ParE2 is the toxin of a bacterial toxin-antitoxin pair, and our binder against it is a 79-residue miniprotein.

The target sequence: MNKHYILRFHPDVEGDILKIYSWYEEKLVGLGNDFLQIFYSSTKLIMENPLQYSKIYKNYHRYLFRKFPYALYYIIEDNLIIVMGVFHHARDPRMIKSKLGNRTD

The starting binder: MSKKIRIVVEDNVSEEEREELLEKIEKALKEDPEVRVIVFRLRDGSVTFLVLTPEGRTFRFRFKNGEQYEVVELKPVRR

Predicted complex (target, then binder):
Amino acid sequence: MNKHYILRFHPDVEGDILKIYSWYEEKLVGLGNDFLQIFYSSTKLIMENPLQYSKIYKNYHRYLFRKFPYALYYIIEDNLIIVMGVFHHARDPRMIKSKLGNRTD
Amino acid sequence: MSKKIRIVVEDNVSEEEREELLEKIEKALKEDPEVRVIVFRLRDGSVTFLVLTPEGRTFRFRFKNGEQYEVVELKPVRR
Repeated sequence: MNKHYILRFHPDVEGDILKIYSWYEEKLVGLGNDFLQIFYSSTKLIMENPLQYSKIYKNYHRYLFRKFPYALYYIIEDNLIIVMGVFHHARDPRMIKSKLGNRTD
Repeated sequence: MSKKIRIVVEDNVSEEEREELLEKIEKALKEDPEVRVIVFRLRDGSVTFLVLTPEGRTFRFRFKNGEQYEVVELKPVRR
């Protein structure tokens, strides 16, 4: 398959990942950077084959991070992958659905 | 009016240190394929570049309207 995807972030996603970064850096210096490295690697894996990660609710796909208890939620529109949020995957699913809904407009 | 910066770095970075950091980031972006960059576009029109070095340092590089930028290391290197 020779499909070229473009990955973009919803404007609120920087806040999502920097909040996680800060929390882990407060626990152990360097741990937040580890999260950012895994976040970066994960976006590259998603871009390689975004359809391999299953939809979990409406048109949202969910990617579970290695090492950290967070998930990345995204949608696909043609060749555009839009990351809609990064949240702790143990959160109440209703809260996650609400946050994603507020971002979809 | 949206909240565009949630983390304010209060490190005392002199103008000389800031210029040096910018130069290192620009060089790393051009010459080191192991440097990773994540780009965010914010509601207020600003753009953030998170630059991840292979040594485990993270730099935040931010522009708004192409005129102003922030250059900080998110965590000082301890070692």

The site spans two target helices, one bearing Glu14, Ile17 and Tyr21, the other Asn33, Leu36, Gln37 and Tyr40, with Phe9 on a nearby strand. The binder meets it mainly with its own strands. Every structure here is computed, and every verdict rests on predicted interface scores, not measured affinities. We compare each candidate with the current lead, initially the starting binder.

## Candidate 1

We change binder Phe40 to Asp and Arg43 to Leu. The phenylalanine packs against target Phe9, Val13, Glu14 and Ile17; the arginine touches Pro11 and forms a salt bridge with Asp12.

The pair is predicted to be severely damaging, and no reliable pose emerges. Putting a charge into a largely hydrophobic patch could explain that, as could losing the salt bridge.

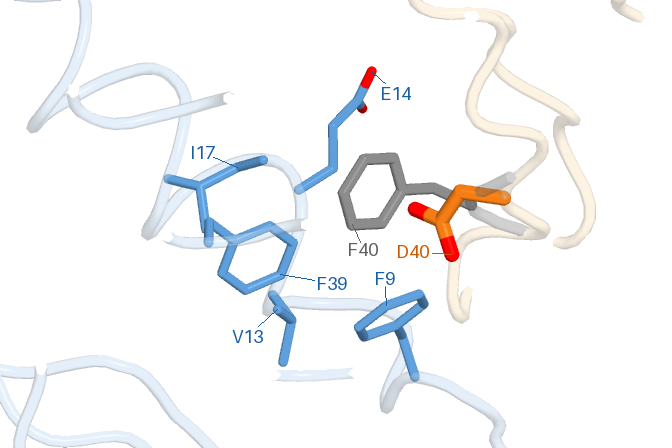
Phe40 to Asp beside target Phe9, Val13, Glu14 and Ile17, with the old side chain gray, the new one orange and the target blue. Each close-up shows one of several predicted models, with close polar atoms joined by dashes; the description keeps to bonds found in a majority of the models.

## Candidate 2

Now binder Phe40 goes to Leu, and Leu42, which rests on target Glu14, to Ile.

This is far inferior by the score, with no dependable placement. Both positions stay hydrophobic, so shape may matter: leucine lacks the broad ring, and isoleucine branches closer to the backbone.

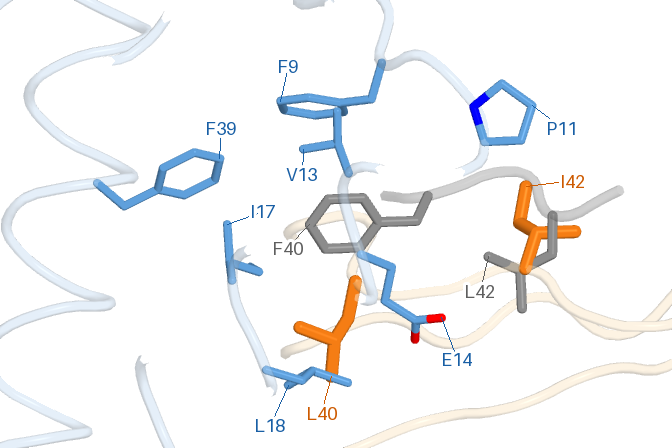
Phe40 to Leu and Leu42 to Ile near target Phe9, Glu14 and Ile17.

## Candidate 3

Next come binder Ile7 to Thr and Thr48 to Tyr. Ile7 has no regular target partner, while Thr48 packs against and hydrogen-bonds to target Glu14.

The result is computed to be strongly unfavorable, leaving the pose uncertain. Tyrosine may be too large here, though a polar residue at position 7 could also unsettle the binder.

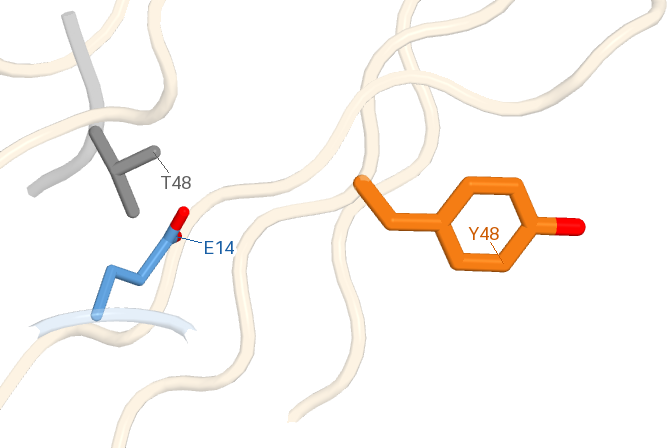
Thr48 to Tyr beside target Glu14.

## Candidate 4

Here we change binder Leu52 to Ala and Gly56 to Asp. The leucine covers target Leu36 and Gln37, and the glycine backbone hydrogen-bonds to Asn33.

The combination is predicted to be very damaging, and the binder finds no convincing position. Alanine probably gives up useful packing, and aspartate may not suit glycine's backbone geometry.

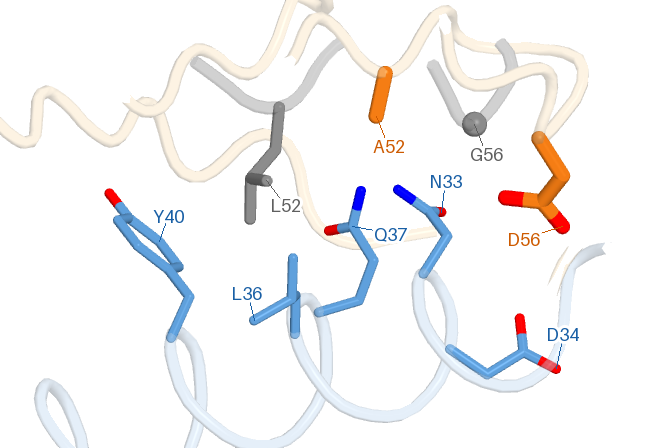
Leu52 to Ala and Gly56 to Asp near target Asn33, Leu36 and Gln37.

## Candidate 5

On the binder's helix, we change Arg18 to Gln and Lys24 to Glu. Neither holds a steady target contact.

By the score, this is about level, so the current lead stays. The new residues also keep clear of the target, which likely explains the indifference.

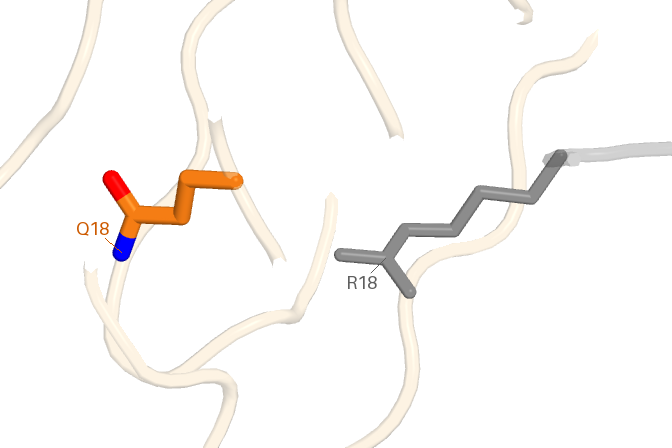
Arg18 to Gln, with no target residue close enough to draw.

## Candidate 6

In the binder's loops, we change Asn12 to Gln and Lys75 to Arg. Asn12 has no consistent contact; Lys75 lies against target Glu25.

This is computed to be favorable and becomes the current lead. Gln12 reaches target Arg8, Arg75 only grazes Tyr21, and binder Arg60 takes over from Arg62 in bridging to Glu14. Glutamine's extra reach may help, but we cannot separate the changes.

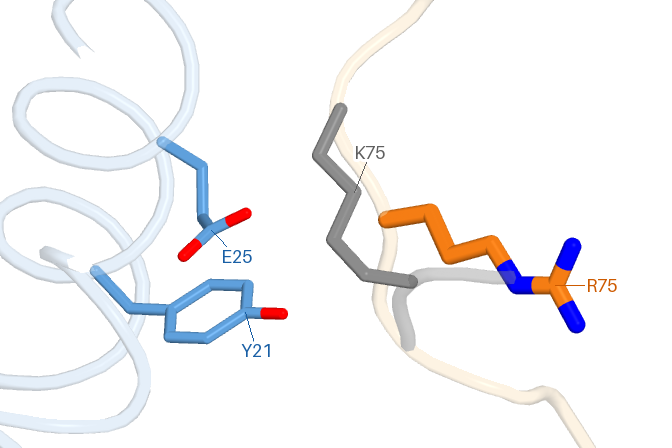
Lys75 to Arg near target Tyr21 and Glu25.

## Candidate 7

We try binder Arg36 to Ile, Thr48 to Ser and Thr58 to Val. Arg36 hydrogen-bonds to target Gln37 and packs on Tyr40, Thr48 engages Glu14, and Thr58 hydrogen-bonds to Asn33 and touches Leu36.

The trio is predicted to be tolerated, without displacing the current lead. Ile36 keeps Tyr40, Ser48 keeps its hydrogen bond, and Val58 meets Tyr21 and Leu36. New packing may offset the two lost hydrogen bonds.

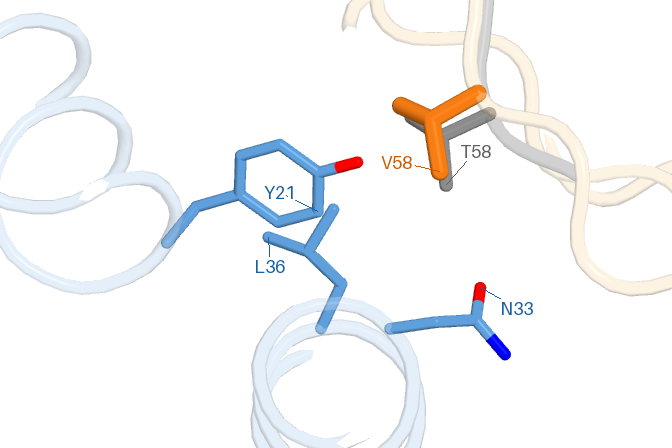
Thr58 to Val among target Tyr21, Asn33 and Leu36.

## Candidate 8

We change binder Arg36 to Leu, at target Gln37 and Tyr40, and Gly56, which now just brushes Asn33, to Ala.

The candidate is far inferior by the score and lacks a trustworthy pose. Since position 36 has accepted isoleucine, suspicion falls on losing the glycine, although leucine is not cleared.

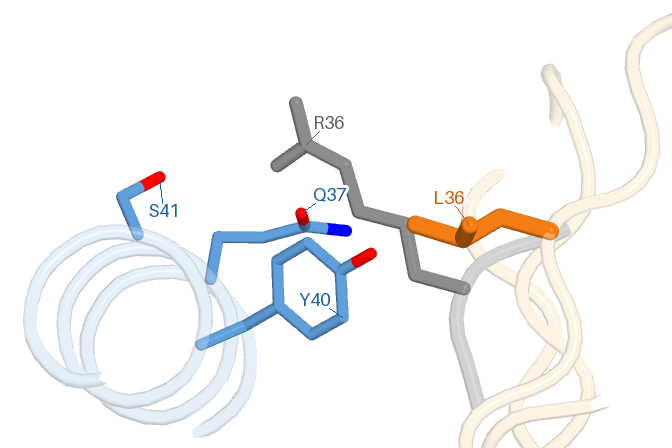
Arg36 to Leu near target Gln37, Tyr40 and Ser41.

## Candidate 9

This time we change binder Phe40 to Met, over the target's Phe9 and Ile17 patch, and Arg75 to Leu, at the edge of Tyr21.

The outcome is computed to be highly unfavorable, with the placement unresolved. Every Phe40 replacement has fared badly, suggesting the ring matters, though each came with a second change.

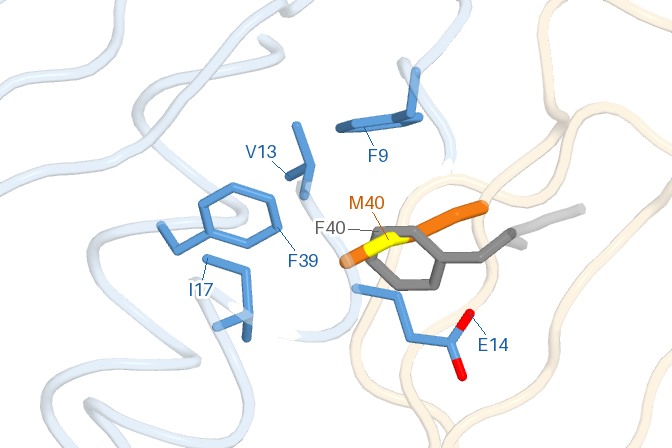
Phe40 to Met beside target Phe9, Val13, Glu14 and Ile17.

## Candidate 10

We combine binder Glu23 to Lys, Asp32 to Glu and Arg36 to Ile. Only Arg36 steadily touches the target, at Gln37 and Tyr40.

The score is essentially unchanged, and we keep the current lead. Ile36 again packs against Tyr40, while binder Thr58 loses Leu36. The arginine's hydrogen bond appears dispensable.

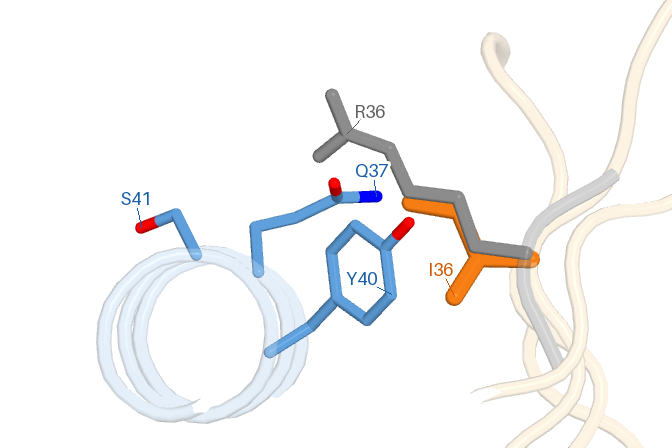
Arg36 to Ile near target Gln37, Tyr40 and Ser41.

## Candidate 11

Now we change binder Glu10 to Asp and Thr48 to Ser. Glu10 has no lasting contact; Thr48 packs against and hydrogen-bonds to target Glu14.

This is predicted to be advantageous, and we carry both forward. Asp10 packs against target Arg8 and Phe9 and hydrogen-bonds to the Phe9 backbone, while Ser48 keeps its bond. Binder Asp11 also reaches Arg8, and the Ile7 backbone bonds to Tyr40 and Lys44, though Phe40 loses Val13. The shorter acid plausibly seats this loop better, but it is never tested alone.

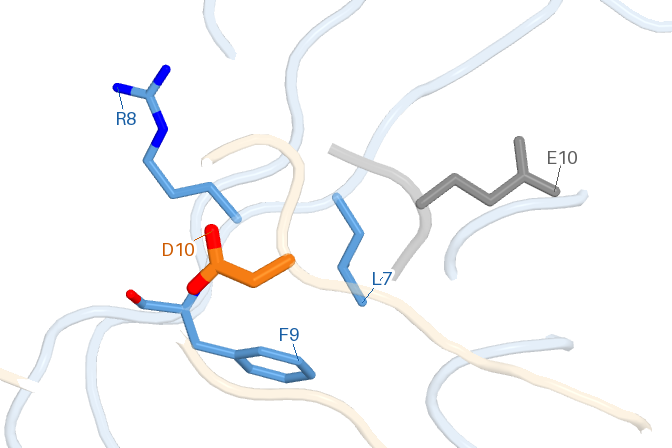
Glu10 to Asp beside target Leu7, Arg8 and Phe9.

## Candidate 12

We change binder Asp10 to Val, at target Arg8 and Phe9, and Leu42 to Gly, at Glu14.

The pair is computed to be sharply unfavorable. Val10 keeps only packing on Phe9, Gly42 loses the target, and binder Ile7 gives up both backbone bonds. Valine's side chain cannot hydrogen-bond and glycine offers none to pack, so both may contribute.

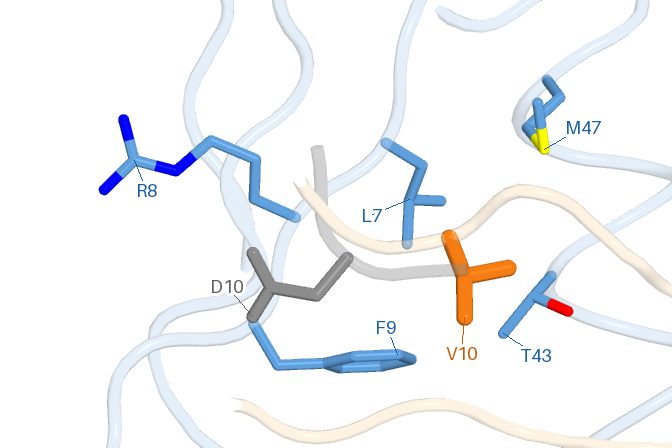
Asp10 to Val near target Leu7, Arg8 and Phe9.

## Candidate 13

Here are binder Ile7 to Leu, Thr58 to Val and Val72 to Glu. The Ile7 backbone bonds to target Tyr40 and Lys44, Thr58 touches Tyr21 and hydrogen-bonds to Asn33, and Val72 has no steady partner.

Superior by the score, this becomes the current lead. Leu7 retains the Lys44 bond, Val58 packs against Tyr21, Asn33 and Leu36, and Glu72 stays clear. Valine may suit this mostly nonpolar spot, but it also appeared in the neutral candidate 7, so the credit remains uncertain.

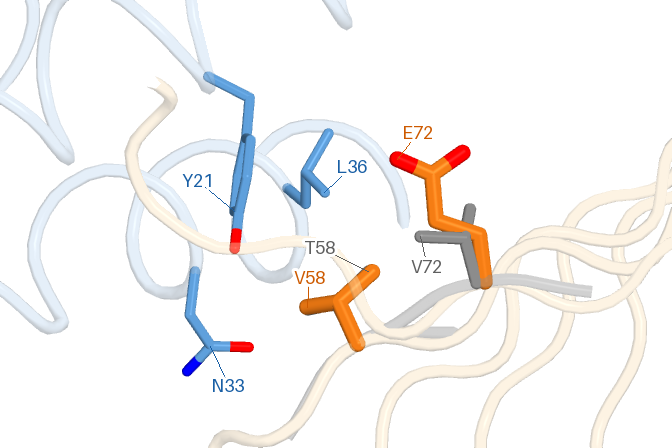
Thr58 to Val and Val72 to Glu, with target Tyr21, Asn33 and Leu36.

## Candidate 14

We change binder Val9 to Thr and Ile38 to Phe. The valine skims target Leu7; the isoleucine nestles against Phe9, Phe39 and Tyr40.

The prediction is heavily damaging. Thr9 gains a hydrogen bond to the Leu7 backbone and Phe38 keeps all three aromatic partners, but binder Asp10 loses its hold on Phe9. Either change may disturb that loop.

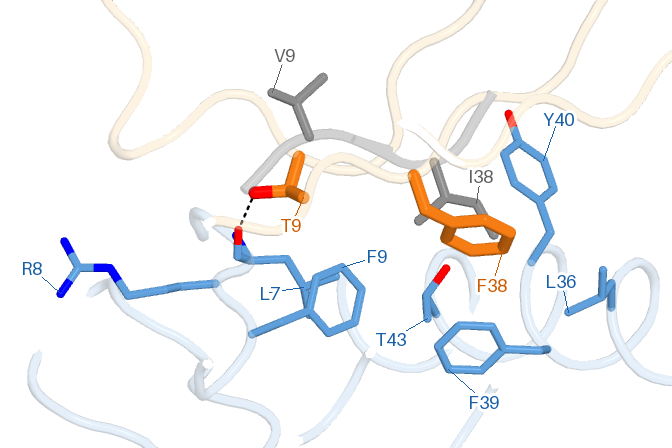
Ile38 to Phe and Val9 to Thr near target Leu7, Phe9, Phe39 and Tyr40.

## Candidate 15

We pair binder Ile38 to Phe, in the same aromatic cluster, with Pro76 to Gly, where there is no regular target contact.

This is inferior by the score. Phe38 misses target Phe9, Gly76 grazes Glu25, and binder Leu52 loses Gln37. The bulkier ring may shift the packing.

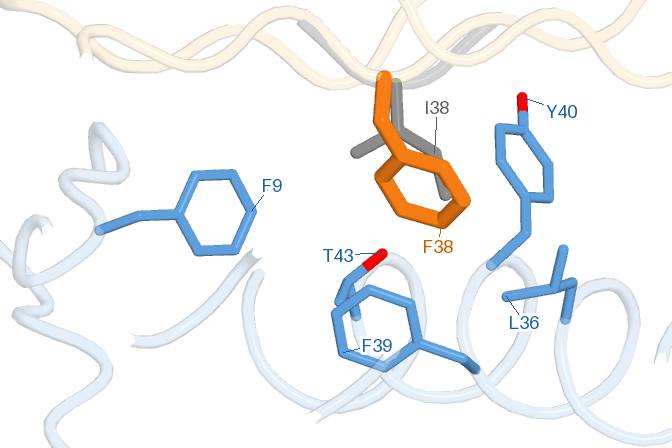
Ile38 to Phe among target Phe9, Phe39 and Tyr40.

## Candidate 16

Binder Ile38 to Phe, facing the target's three aromatics, now accompanies Ser14 to Thr, a loop position without a steady partner.

The result is computed to be markedly unfavorable. Phe38 touches all three rings and Thr14 stays clear, so the contacts don't explain it. Still, three setbacks sharing Phe38 suggest isoleucine fits better.

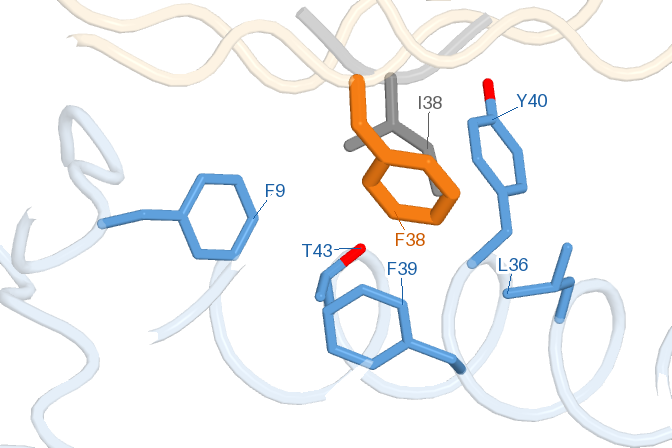
Ile38 to Phe beside target Phe9, Leu36, Phe39 and Tyr40.

## Candidate 17

We change binder Ser48 to Asn and Arg57 to Ala. The serine hydrogen-bonds to target Glu14, and the arginine lightly touches Asn33.

This is predicted to be severely damaging. Asn48 still bonds to Glu14 and Ala57 loses contact, but the binder adopts a different pose. As with tyrosine, extra size at position 48 may be responsible.

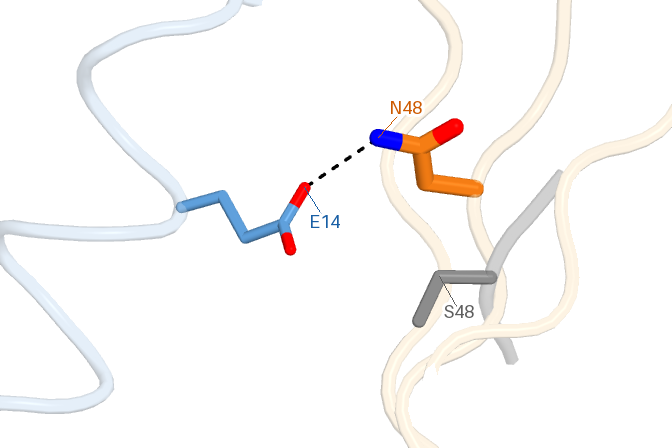
Ser48 to Asn beside target Glu14.

## What the predictions favor

Candidate 13 is the best overall, far superior to the start by the score, with a confidently predicted interface. It carries Ile7 to Leu, Glu10 to Asp, Asn12 to Gln, Thr48 to Ser, Thr58 to Val, Val72 to Glu and Lys75 to Arg.

The final binder: MSKKIRLVVDDQVSEEEREELLEKIEKALKEDPEVRVIVFRLRDGSVSFLVLTPEGRVFRFRFKNGEQYEVEELRPVRR

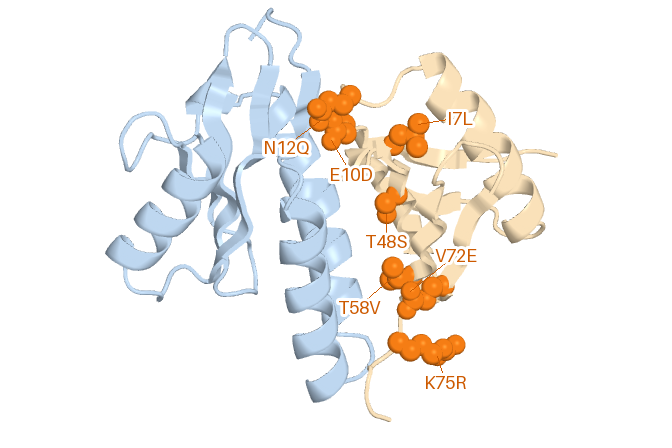
The final complex, with the target pale blue, the binder pale orange and the changed side chains as orange spheres.

Although no change was tested alone, the predictions favor a closely fitted hydrophobic center: binder Phe40 against target Phe9 and Ile17, Ile38 among the aromatics, and Leu52 and Val58 over Leu36. Around target Glu14, they favor a small hydroxyl at binder position 48, leucine at 42 and a nearby arginine. At the edge, binder Asp10 bonds to the target's Phe9 backbone, while Asp11 and Arg43 pair with target Arg8 and Asp12. Binder position 36 accepts arginine or isoleucine against Tyr40.

They argue against replacing the binder's Phe40, Leu42 or Gly56, enlarging Ile38, or putting anything bigger than threonine at position 48.